Varying an antibody Fv against a bacterial cupin

The starting design was an antibody Fv directed at a bacterial cupin. All structures and outcomes here were predicted rather than measured, and real binding may differ.

Target sequence: MNNETIIKDPSSSDTGWEFLDGSTRSAVNLRTSFVGIGTYRPGWRWSEHVGKQTGKPSENHIGYILSGSFIVKSANGEESVVGPSEAFELAPGHDAWVNGDQPCVALDFGCNEKHEL

Starting design: VH: QVQLVQSGAEVKKPGASVKVSCKASGYTFTESFMHWVRQAPGQGLEWMGYINLDVDSTKYAQNFQDRVTMTRDTSISTAYMELSRLRSDDTAVYYCARTFPFSDKRIMAYWGQGTTVTVSS VL: DIVMSQSPSSLSASVGDRVTITCKSSQSVYNNFFPGNNLAWYQQKPGKSPKLLIYWASNRASGVPDRFSGSGSGTDFTLTISSLQPEDFATYYCQQSQRPFTFGQGTKLEIK

Backbone model:
């Protein structure tokens, strides 16, 4: 059993990812979990900037909004706004996009699987 | 049809700079990233950096960080790579490579014909 | 940086042979947020620019013959040519795009 405290800064990671619109996300692996942080510009949309690359629907996502807001759309078409200091869990097949003209800064996290980040 | 047409061969002295151009066609210029990759004679491929053609952001390989500048001019669908303080070991073929339409930075899908840069004293 | 190691460095084979080239990365190139292995294969013929063959480890690029296939996951990847043709004489490179970008050293394939 490993008892070491693991401390990492996801925002300083070499694994930083840039979307075509200039939005960014980076992430770190902890022992059992990952933590991502993203800065999403107005106009950023998961289906456009991620889904087109994979050709696959979104998977379950858990996150927390630090600033700005998202509109999230469930697979059945229901839309909700997720704003600052709110946690969210999105079921598979969702879409999400930046609400309004302000950037959205959000954490996302989950358990590590047999695949790495 | 997607095409990348690069500028012609260059001969430079040590200490000079070179600026290679890459004109793109076939789909909207700003819907991709442009990479630059070089290949010294008899050697493998070495990634130098990329430019986001939409928002004009760049990322350079660490060993080129202080000497390379990548730019683009969207009005003529052309990307540029400038390498300064040239050394003899910068002699190589320099390639531009473009990602798939509306994709992220990952896949170097289309390649220019290459530009030979020779640095000799 | 993620080091990409190809094996073998060179090989000779006959037309019709099945050829495999391996590529190992020093770290996983799989990304959970952008699902897939960030691994590509390129073919480069003498005097020509590289040509994309395979992306995301196993997706064949448009116009690439069916005899080319890619497989593997995480750190271990293979390019297979199922029935070697005379035009397959080339150097083959793997390349990772997880952090930021590195190429393997290349595998030179000579046709007997």
């Amino acid at each position: 059993m490993n008892n070491e405290t693991i401390i990492k800064d996801p925002s300083s990671s070499d694994t930083g990812w840039e979307f075509l619109d200039g939005s960014t996300r980076s992430a770190v692996n902890l022992r059992t979990s990952f933590v991502g942080i993203g800065t999403y510009r107005p106009g950023w949309r998961w289906s456009e900037h991620v889904g087109k690359q994979t050709g696959k629907p979104s998977e379950n996502h858990i996150g927390y909004i630090l600033s700005g807001s998202f509109i999230v759309k469930s697979a059945n078409g229901e839309e909700s706004v997720v704003g600052p200091s709110e946690a969210f869990e999105l079921a598979p097949g969702h879409d999400a996009w930046v609400n309004g003209d302000q950037p959205c800064v959000a954490l996302d996290f989950g358990c590590n699987e047999k695949h790495e980040l | 049809q997607v095409q990348l047409v690069q500028s012609g061969a260059e001969v430079k002295k040590p200490g000079a700079s070179v600026k290679v151009s890459c004109k793109a066609s076939g789909y909207t210029f700003t819907e991709s990233f442009m990479h630059w990759v070089r290949q010294a004679p008899g050697q493998g491929l070495e990634w130098m950096g990329y430019i986001n053609l939409d928002v004009d952001s760049t990322k350079y390989a660490q060993n080129f960080q202080d000497r390379v500048t990548m730019t683009r001019d969207t009005s003529i669908s052309t990307a540029y790579m400038e390498l300064s303080r040239l050394r003899s070991d910068d002699t190589a073929v320099y390639y531009c490579a473009r990602t798939f339409p509306f994709s992220d930075k990952r896949i170097m899908a289309y390649w220019g014909q290459g530009t030979t840069v020779t640095v000799s004293s | 940086d993620i080091v990409m190691s190809q094996s073998p460095s060179s090989l000779s084979a006959s037309v019709g042979d099945r050829v495999t080239i391996t590529c190992k990365s020093s770290q996983s190139v799989y990304n959970n947020f952008f699902p897939g292995n960030n691994l590509a294969w390129y073919q480069q013929k003498p005097g020509k620019s590289p040509k994309l063959l395979i992306y995301w480890a196993s997706n064949r690029a448009s116009g690439v013959p069916d005899r080319f296939s890619g497989s593997g996951s995480g750190t271990d990847f293979t390019l297979t040519i199922s029935s070697l043709q005379p035009e397959d004489f080339a150097t083959y490179y793997c390349q990772q795009s997880q952090r930021p970008f590195t190429f393997g050293q290349g595998t030179k394939l000579e046709i007997k």

Residues are numbered sequentially along each chain. Heavy-chain Phe33, Asn52 and Ser57 gathered around a target loop at Glu18 to Leu20, while heavy-chain Phe102 reached target Leu20, Glu48 and His49. Light-chain Phe33 lay against target Arg25 and His61, and light-chain Phe34 against target Trp17, Phe19 and Val50. This design was the first template, the running best from which each mutant was made and against which it was judged.

1. Asparagine in place of light-chain Arg99 was predicted to be tolerated, without displacing the template. Both side chains rested on target Thr15, suggesting that this contact needed no positive charge.

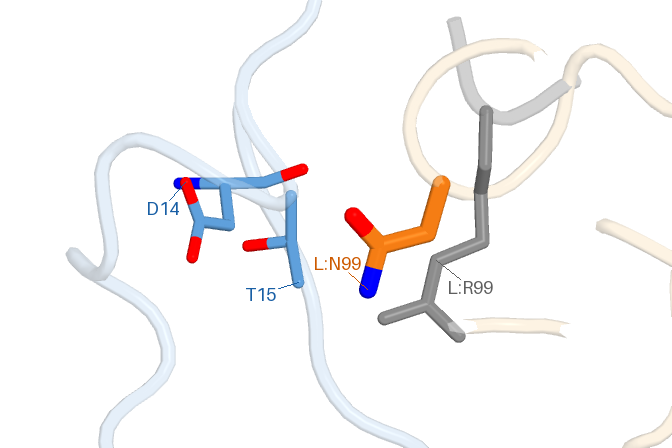
Asparagine (orange) in place of light-chain Arg99 (gray), with target Asp14 and Thr15 (blue). These views use one predicted model apiece and draw its polar contacts as dashes; some don't hold up in repeat predictions, and the text doesn't count them.

2. Leucine in place of heavy-chain Phe33 was inferior by the score and was dropped. The ring had lain against target Glu18 and Leu20, and the mutant could not be placed reliably. A smaller, branched side chain may cover this loop less well.

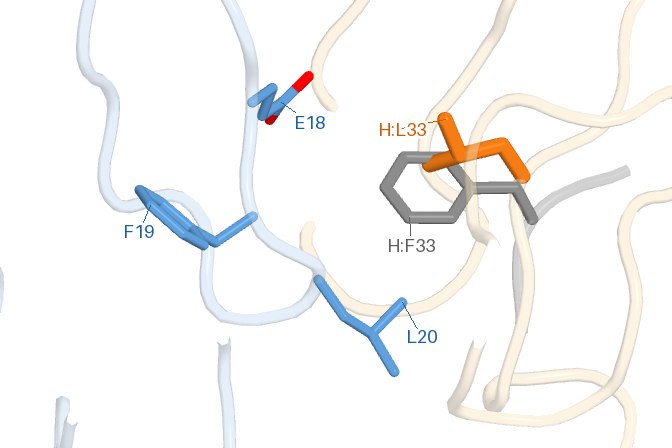
Leucine in place of heavy-chain Phe33, with target Glu18, Phe19 and Leu20.

3. With methionine in place of heavy-chain Asn52 and tyrosine in place of heavy-chain Arg106, predicted binding was greatly reduced. Asn52 had hydrogen-bonded to target Glu18 and the backbone of Phe19 and Leu20, while Arg106 had leaned on target Trp17. Methionine cannot reproduce those bonds, but the pose was uncertain and either mutation could have been responsible. Neither was kept.

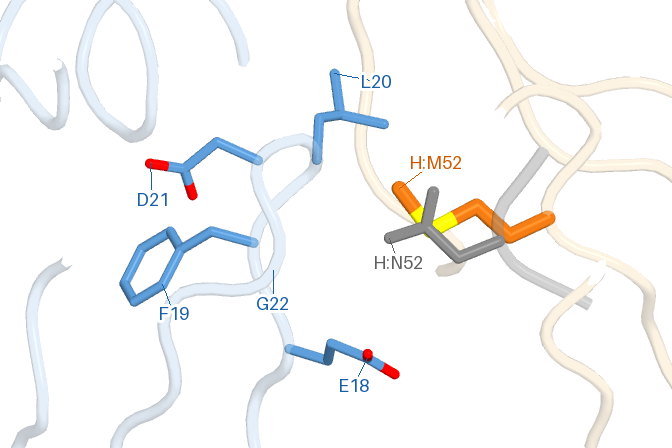
Methionine in place of heavy-chain Asn52, with target Glu18 through Gly22.

4. Arginine in place of heavy-chain Phe33 was predicted to be severely damaging and was discarded. No dependable pose emerged, despite the nearby opposite charge of target Glu18. Together with the leucine result, this suggested a need for the flat aromatic ring.

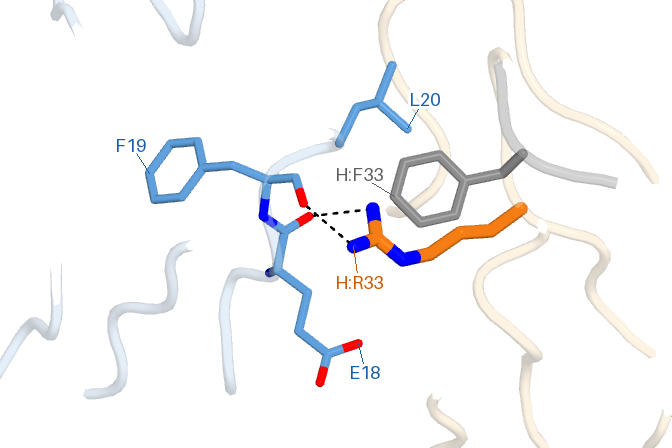
Arginine in place of heavy-chain Phe33, beside target Glu18, Phe19 and Leu20.

5. The mutant with threonine in place of light-chain Phe33 was predicted to bind worse, so the template stood. Its placement was unclear, but threonine was probably too short to replace the ring against target Arg25 and His61.

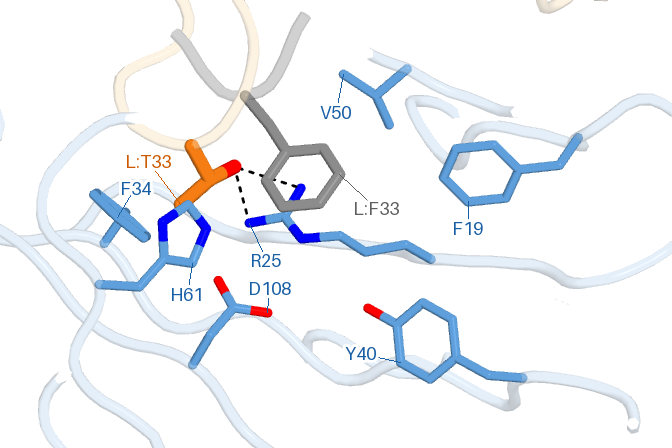
Threonine in place of light-chain Phe33, with target Phe19, Arg25 and His61.

6. Aspartate in place of light-chain Asn31 and leucine in place of light-chain Arg99 left predicted binding essentially unchanged, and neither was retained. Asn31 had touched target Leu117, whereas Asp31 hydrogen-bonded to target Trp17. Leu99 only grazed target Asp14 and Thr15. Lost light-chain contacts with target His115 and Glu116 may have offset the new bond.

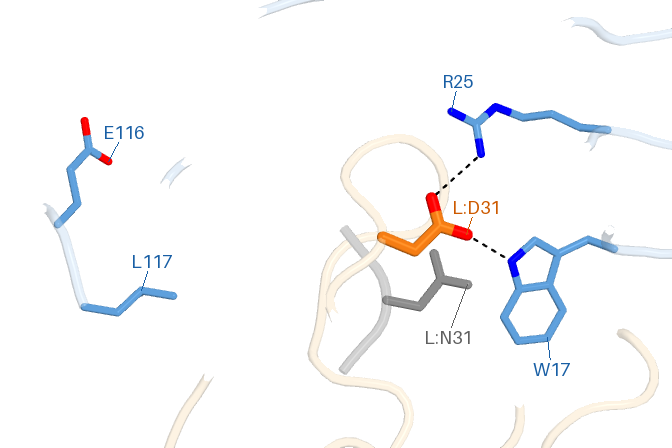
Aspartate in place of light-chain Asn31, with target Trp17, Arg25 and Leu117.

7. Glutamine in place of heavy-chain Arg106 was superior by the score, and this mutant became the template. Arginine had rested on target Trp17, while glutamine merely brushed target Glu18. The benefit may have been indirect: heavy-chain Tyr50 now met target Glu18, and heavy-chain Asp104 touched target Phe19 and hydrogen-bonded to the Leu20 backbone.

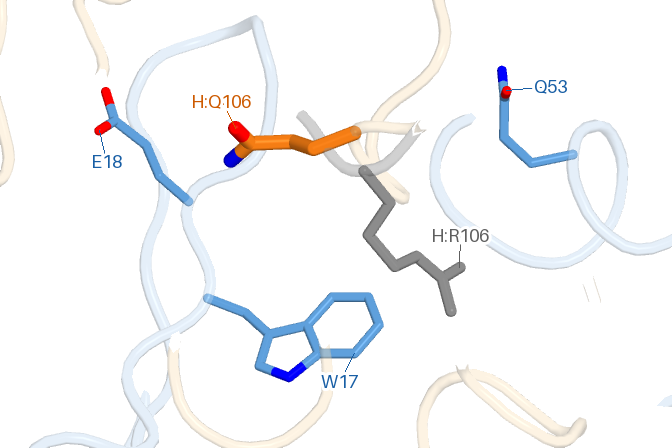
Glutamine in place of heavy-chain Arg106, with target Trp17, Glu18 and Gln53.

8. Leucine in place of heavy-chain Ser32, with tyrosine in place of heavy-chain Gln106, was far inferior by the score and was rejected. The old residues had scarcely reached target Leu20 and Glu18, respectively, and the new pose was unreliable. Both mutants containing Tyr106 fared badly, hinting at crowding, although neither isolated that mutation.

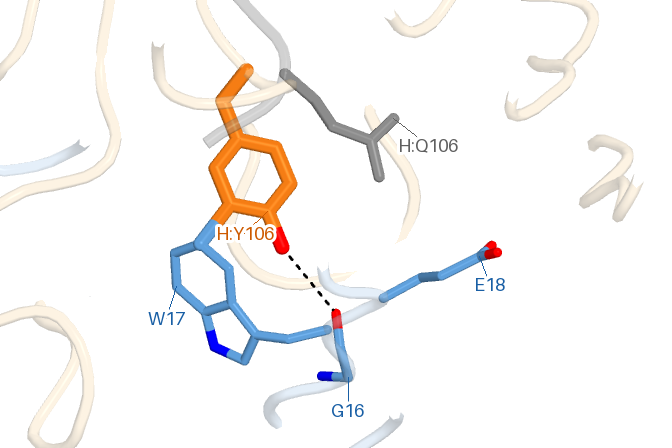
Tyrosine in place of heavy-chain Gln106, with target Gly16, Trp17 and Glu18.

9. Arginine in place of light-chain Pro35 was predicted to be neutral, leaving the template as it was. Arginine kept proline's contact with target Glu59, adding a salt bridge to it and a hydrogen bond to the target Asn60 backbone. Heavy-chain packing on target Glu18 and Phe19 receded, perhaps cancelling the gain.

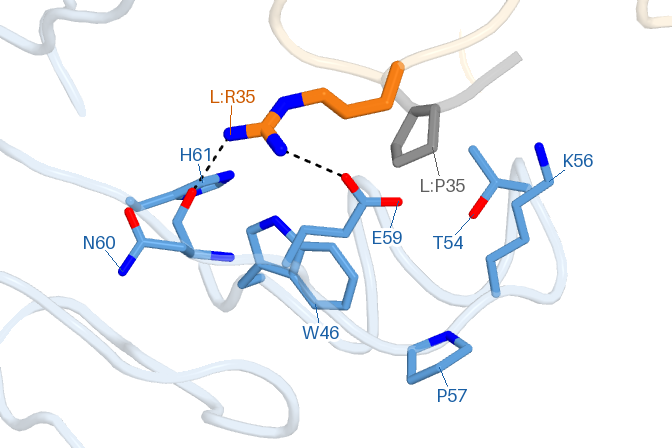
Arginine in place of light-chain Pro35, with target Glu59, Asn60 and His61.

10. Leucine in place of heavy-chain Asp54, combined with arginine in place of light-chain Pro35, improved predicted binding, and both entered the template. Arg35 repeated its bonds to target Glu59 and Asn60, and Leu54, like the aspartate, lay against target Leu20. Since Arg35 alone had been neutral, giving Leu20 a hydrophobic neighbour probably helped, either independently or in concert with the arginine.

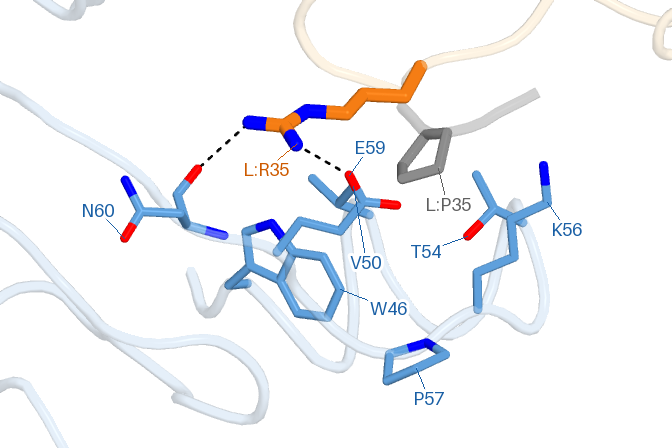
Arginine in place of light-chain Pro35, near target Pro57, Glu59 and Asn60.

11. A mutant with glycine in place of heavy-chain Ser103 and arginine in place of light-chain Phe33 was predicted to bind much worse and was set aside. Glycine lost serine's hydrogen bond to target Gln53. The phenylalanine had nestled among target Phe19, Arg25, Tyr40, Trp44, Val50 and His61; arginine hydrogen-bonded to His61 but gave up the hydrophobic contacts and brought its positive charge close to Arg25. Either mutation could have contributed.

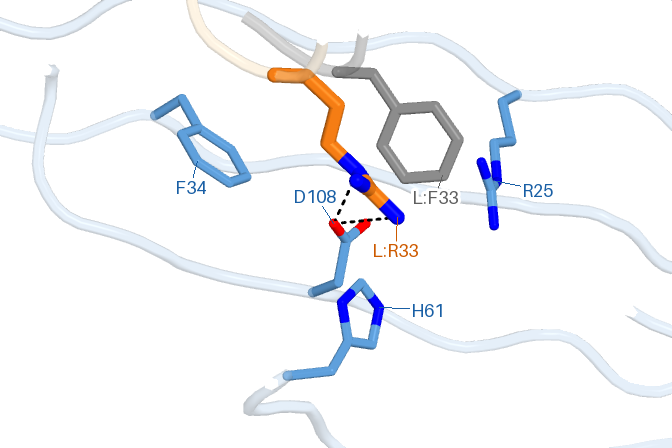
Arginine in place of light-chain Phe33, with target Arg25 and His61 and the old binder overlaid on the new pose.

12. Tyrosine in place of light-chain Phe33 was about equal by the score and was not adopted. It retained contact with target Phe19, Arg25 and Val50, though not Tyr40, Trp44 or His61. Set beside threonine and arginine, it suggested that an aromatic ring was what mattered here.

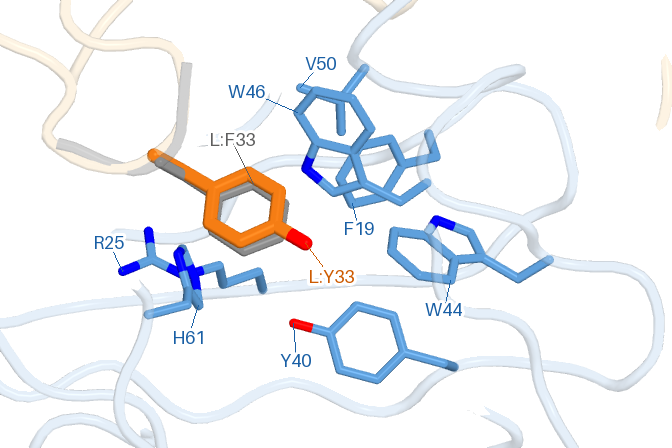
Tyrosine in place of light-chain Phe33, with target Phe19, Arg25, Tyr40 and Val50.

13. Arginine in place of light-chain Phe34 reduced predicted binding, so phenylalanine stayed. Arginine still reached target Trp17 and Thr54 but lost Phe19, Val50 and Gln53. A charged group probably suited this largely hydrophobic patch poorly.

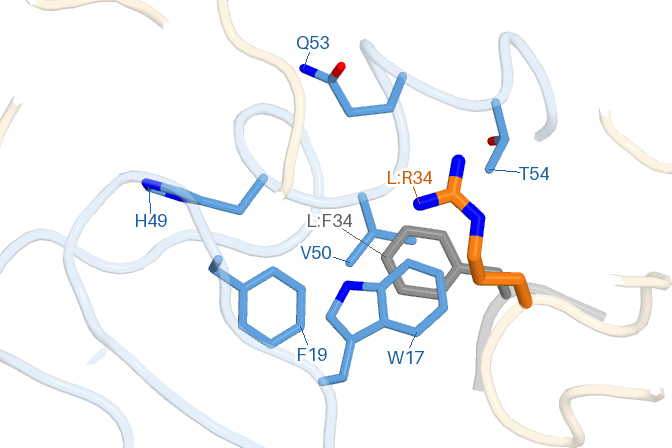
Arginine in place of light-chain Phe34, with target Trp17, Phe19, Val50 and Thr54.

14. Alanine in place of light-chain Ser28 and threonine in place of light-chain Asn31 were together predicted to be highly damaging and went no further. Ser28 had hydrogen-bonded to the target Glu116 backbone, and Asn31 had touched target Trp17. Alanine lacks the hydroxyl and threonine adds branching, but without a trustworthy pose the cause remained open.

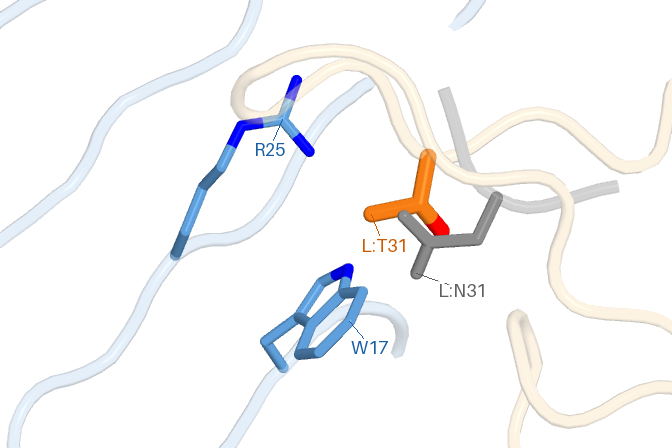
Threonine in place of light-chain Asn31, with target Trp17 and Arg25.

15. Phenylalanine in place of light-chain Asn38 was predicted to be advantageous and joined the template. Both residues met target Trp17, but the ring plausibly offered the indole a broader nonpolar surface. Target Gln53 also gained a hydrogen bond with heavy-chain Asp104 and lost its bond with the heavy-chain Phe102 backbone.

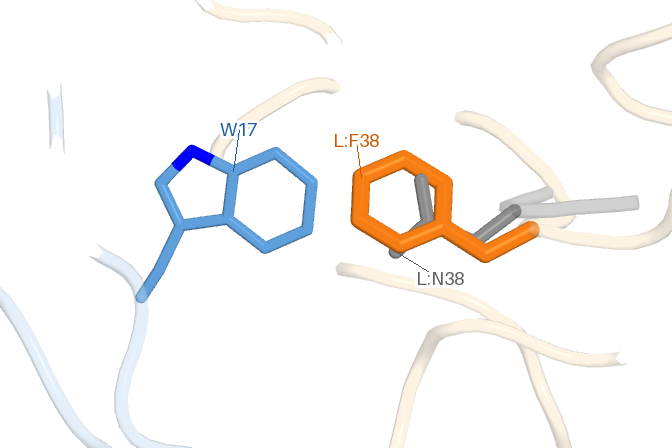
Phenylalanine in place of light-chain Asn38, with target Trp17.

16. With leucine in place of light-chain Arg99, predicted binding was about the same, and the template was retained. Arginine's salt bridge to target Asp14 and contact with Thr15 gave way to contact with target Gly16. As in earlier mutants, the charge appeared dispensable.

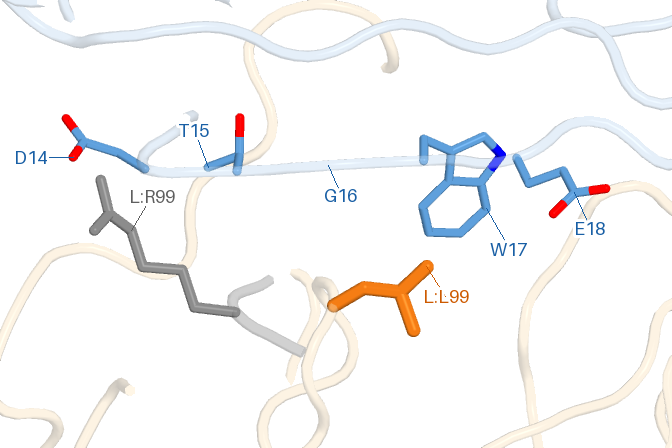
Leucine in place of light-chain Arg99, with target Asp14, Thr15 and Gly16.

17. Serine in place of heavy-chain Lys105 improved predicted binding and was kept. Lysine had hydrogen-bonded to the target Gln53 backbone, whereas serine engaged the target Glu18 backbone through both its hydroxyl and its own backbone. The smaller residue may have let that target loop settle closer, since heavy-chain Lys59 gained a salt bridge to target Asp14 and light-chain Gln98 a backbone hydrogen bond to target Gly16.

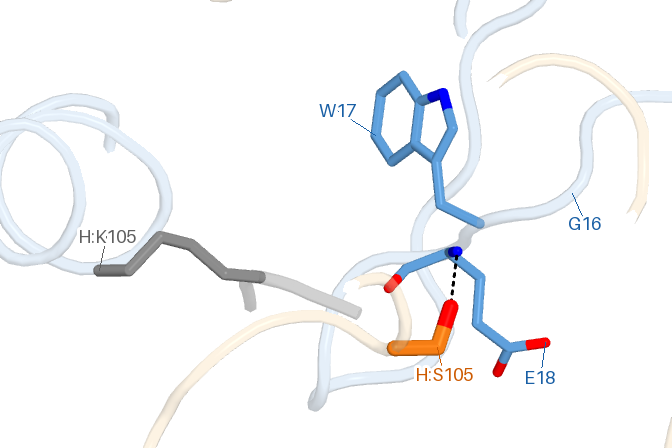
Serine in place of heavy-chain Lys105, with target Gly16, Trp17 and Glu18 and the old binder overlaid on the new pose.

The best design of the series carried heavy-chain Leu54, Ser105 and Gln106 with light-chain Arg35 and Phe38. It was far superior to the start by the score, and its interface was modelled with confidence.

Final design: VH: QVQLVQSGAEVKKPGASVKVSCKASGYTFTESFMHWVRQAPGQGLEWMGYINLLVDSTKYAQNFQDRVTMTRDTSISTAYMELSRLRSDDTAVYYCARTFPFSDSQIMAYWGQGTTVTVSS VL: DIVMSQSPSSLSASVGDRVTITCKSSQSVYNNFFRGNFLAWYQQKPGKSPKLLIYWASNRASGVPDRFSGSGSGTDFTLTISSLQPEDFATYYCQQSQRPFTFGQGTKLEIK

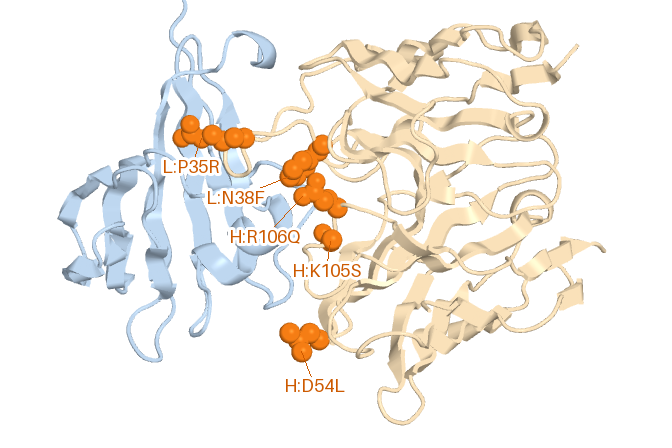
The whole final complex, with the target pale blue, the binder pale orange and side chains that differ from the start as orange spheres.

The predictions favored a binder that follows the target loop from Asp14 to Asp21. That meant an aromatic ring at heavy-chain position 33, small hydrogen-bonding residues at heavy-chain 52, 57 and 105 around target Glu18, glutamine over arginine at heavy-chain 106, and probably a hydrophobic residue at heavy-chain 54, joining heavy-chain Phe102 on target Leu20. They also favored aromatic rings at light-chain 33, 34 and 38 over target Trp17, Phe19 and Val50. Light-chain 99 was permissive, and the salt bridge from light-chain 35 gave no predicted advantage alone. The changes to avoid were replacing the interface phenylalanines with smaller or charged residues and, less certainly, adding bulk at heavy-chain 106 or removing the hydrogen bonds of heavy-chain Asn52, heavy-chain Ser103 or light-chain Ser28.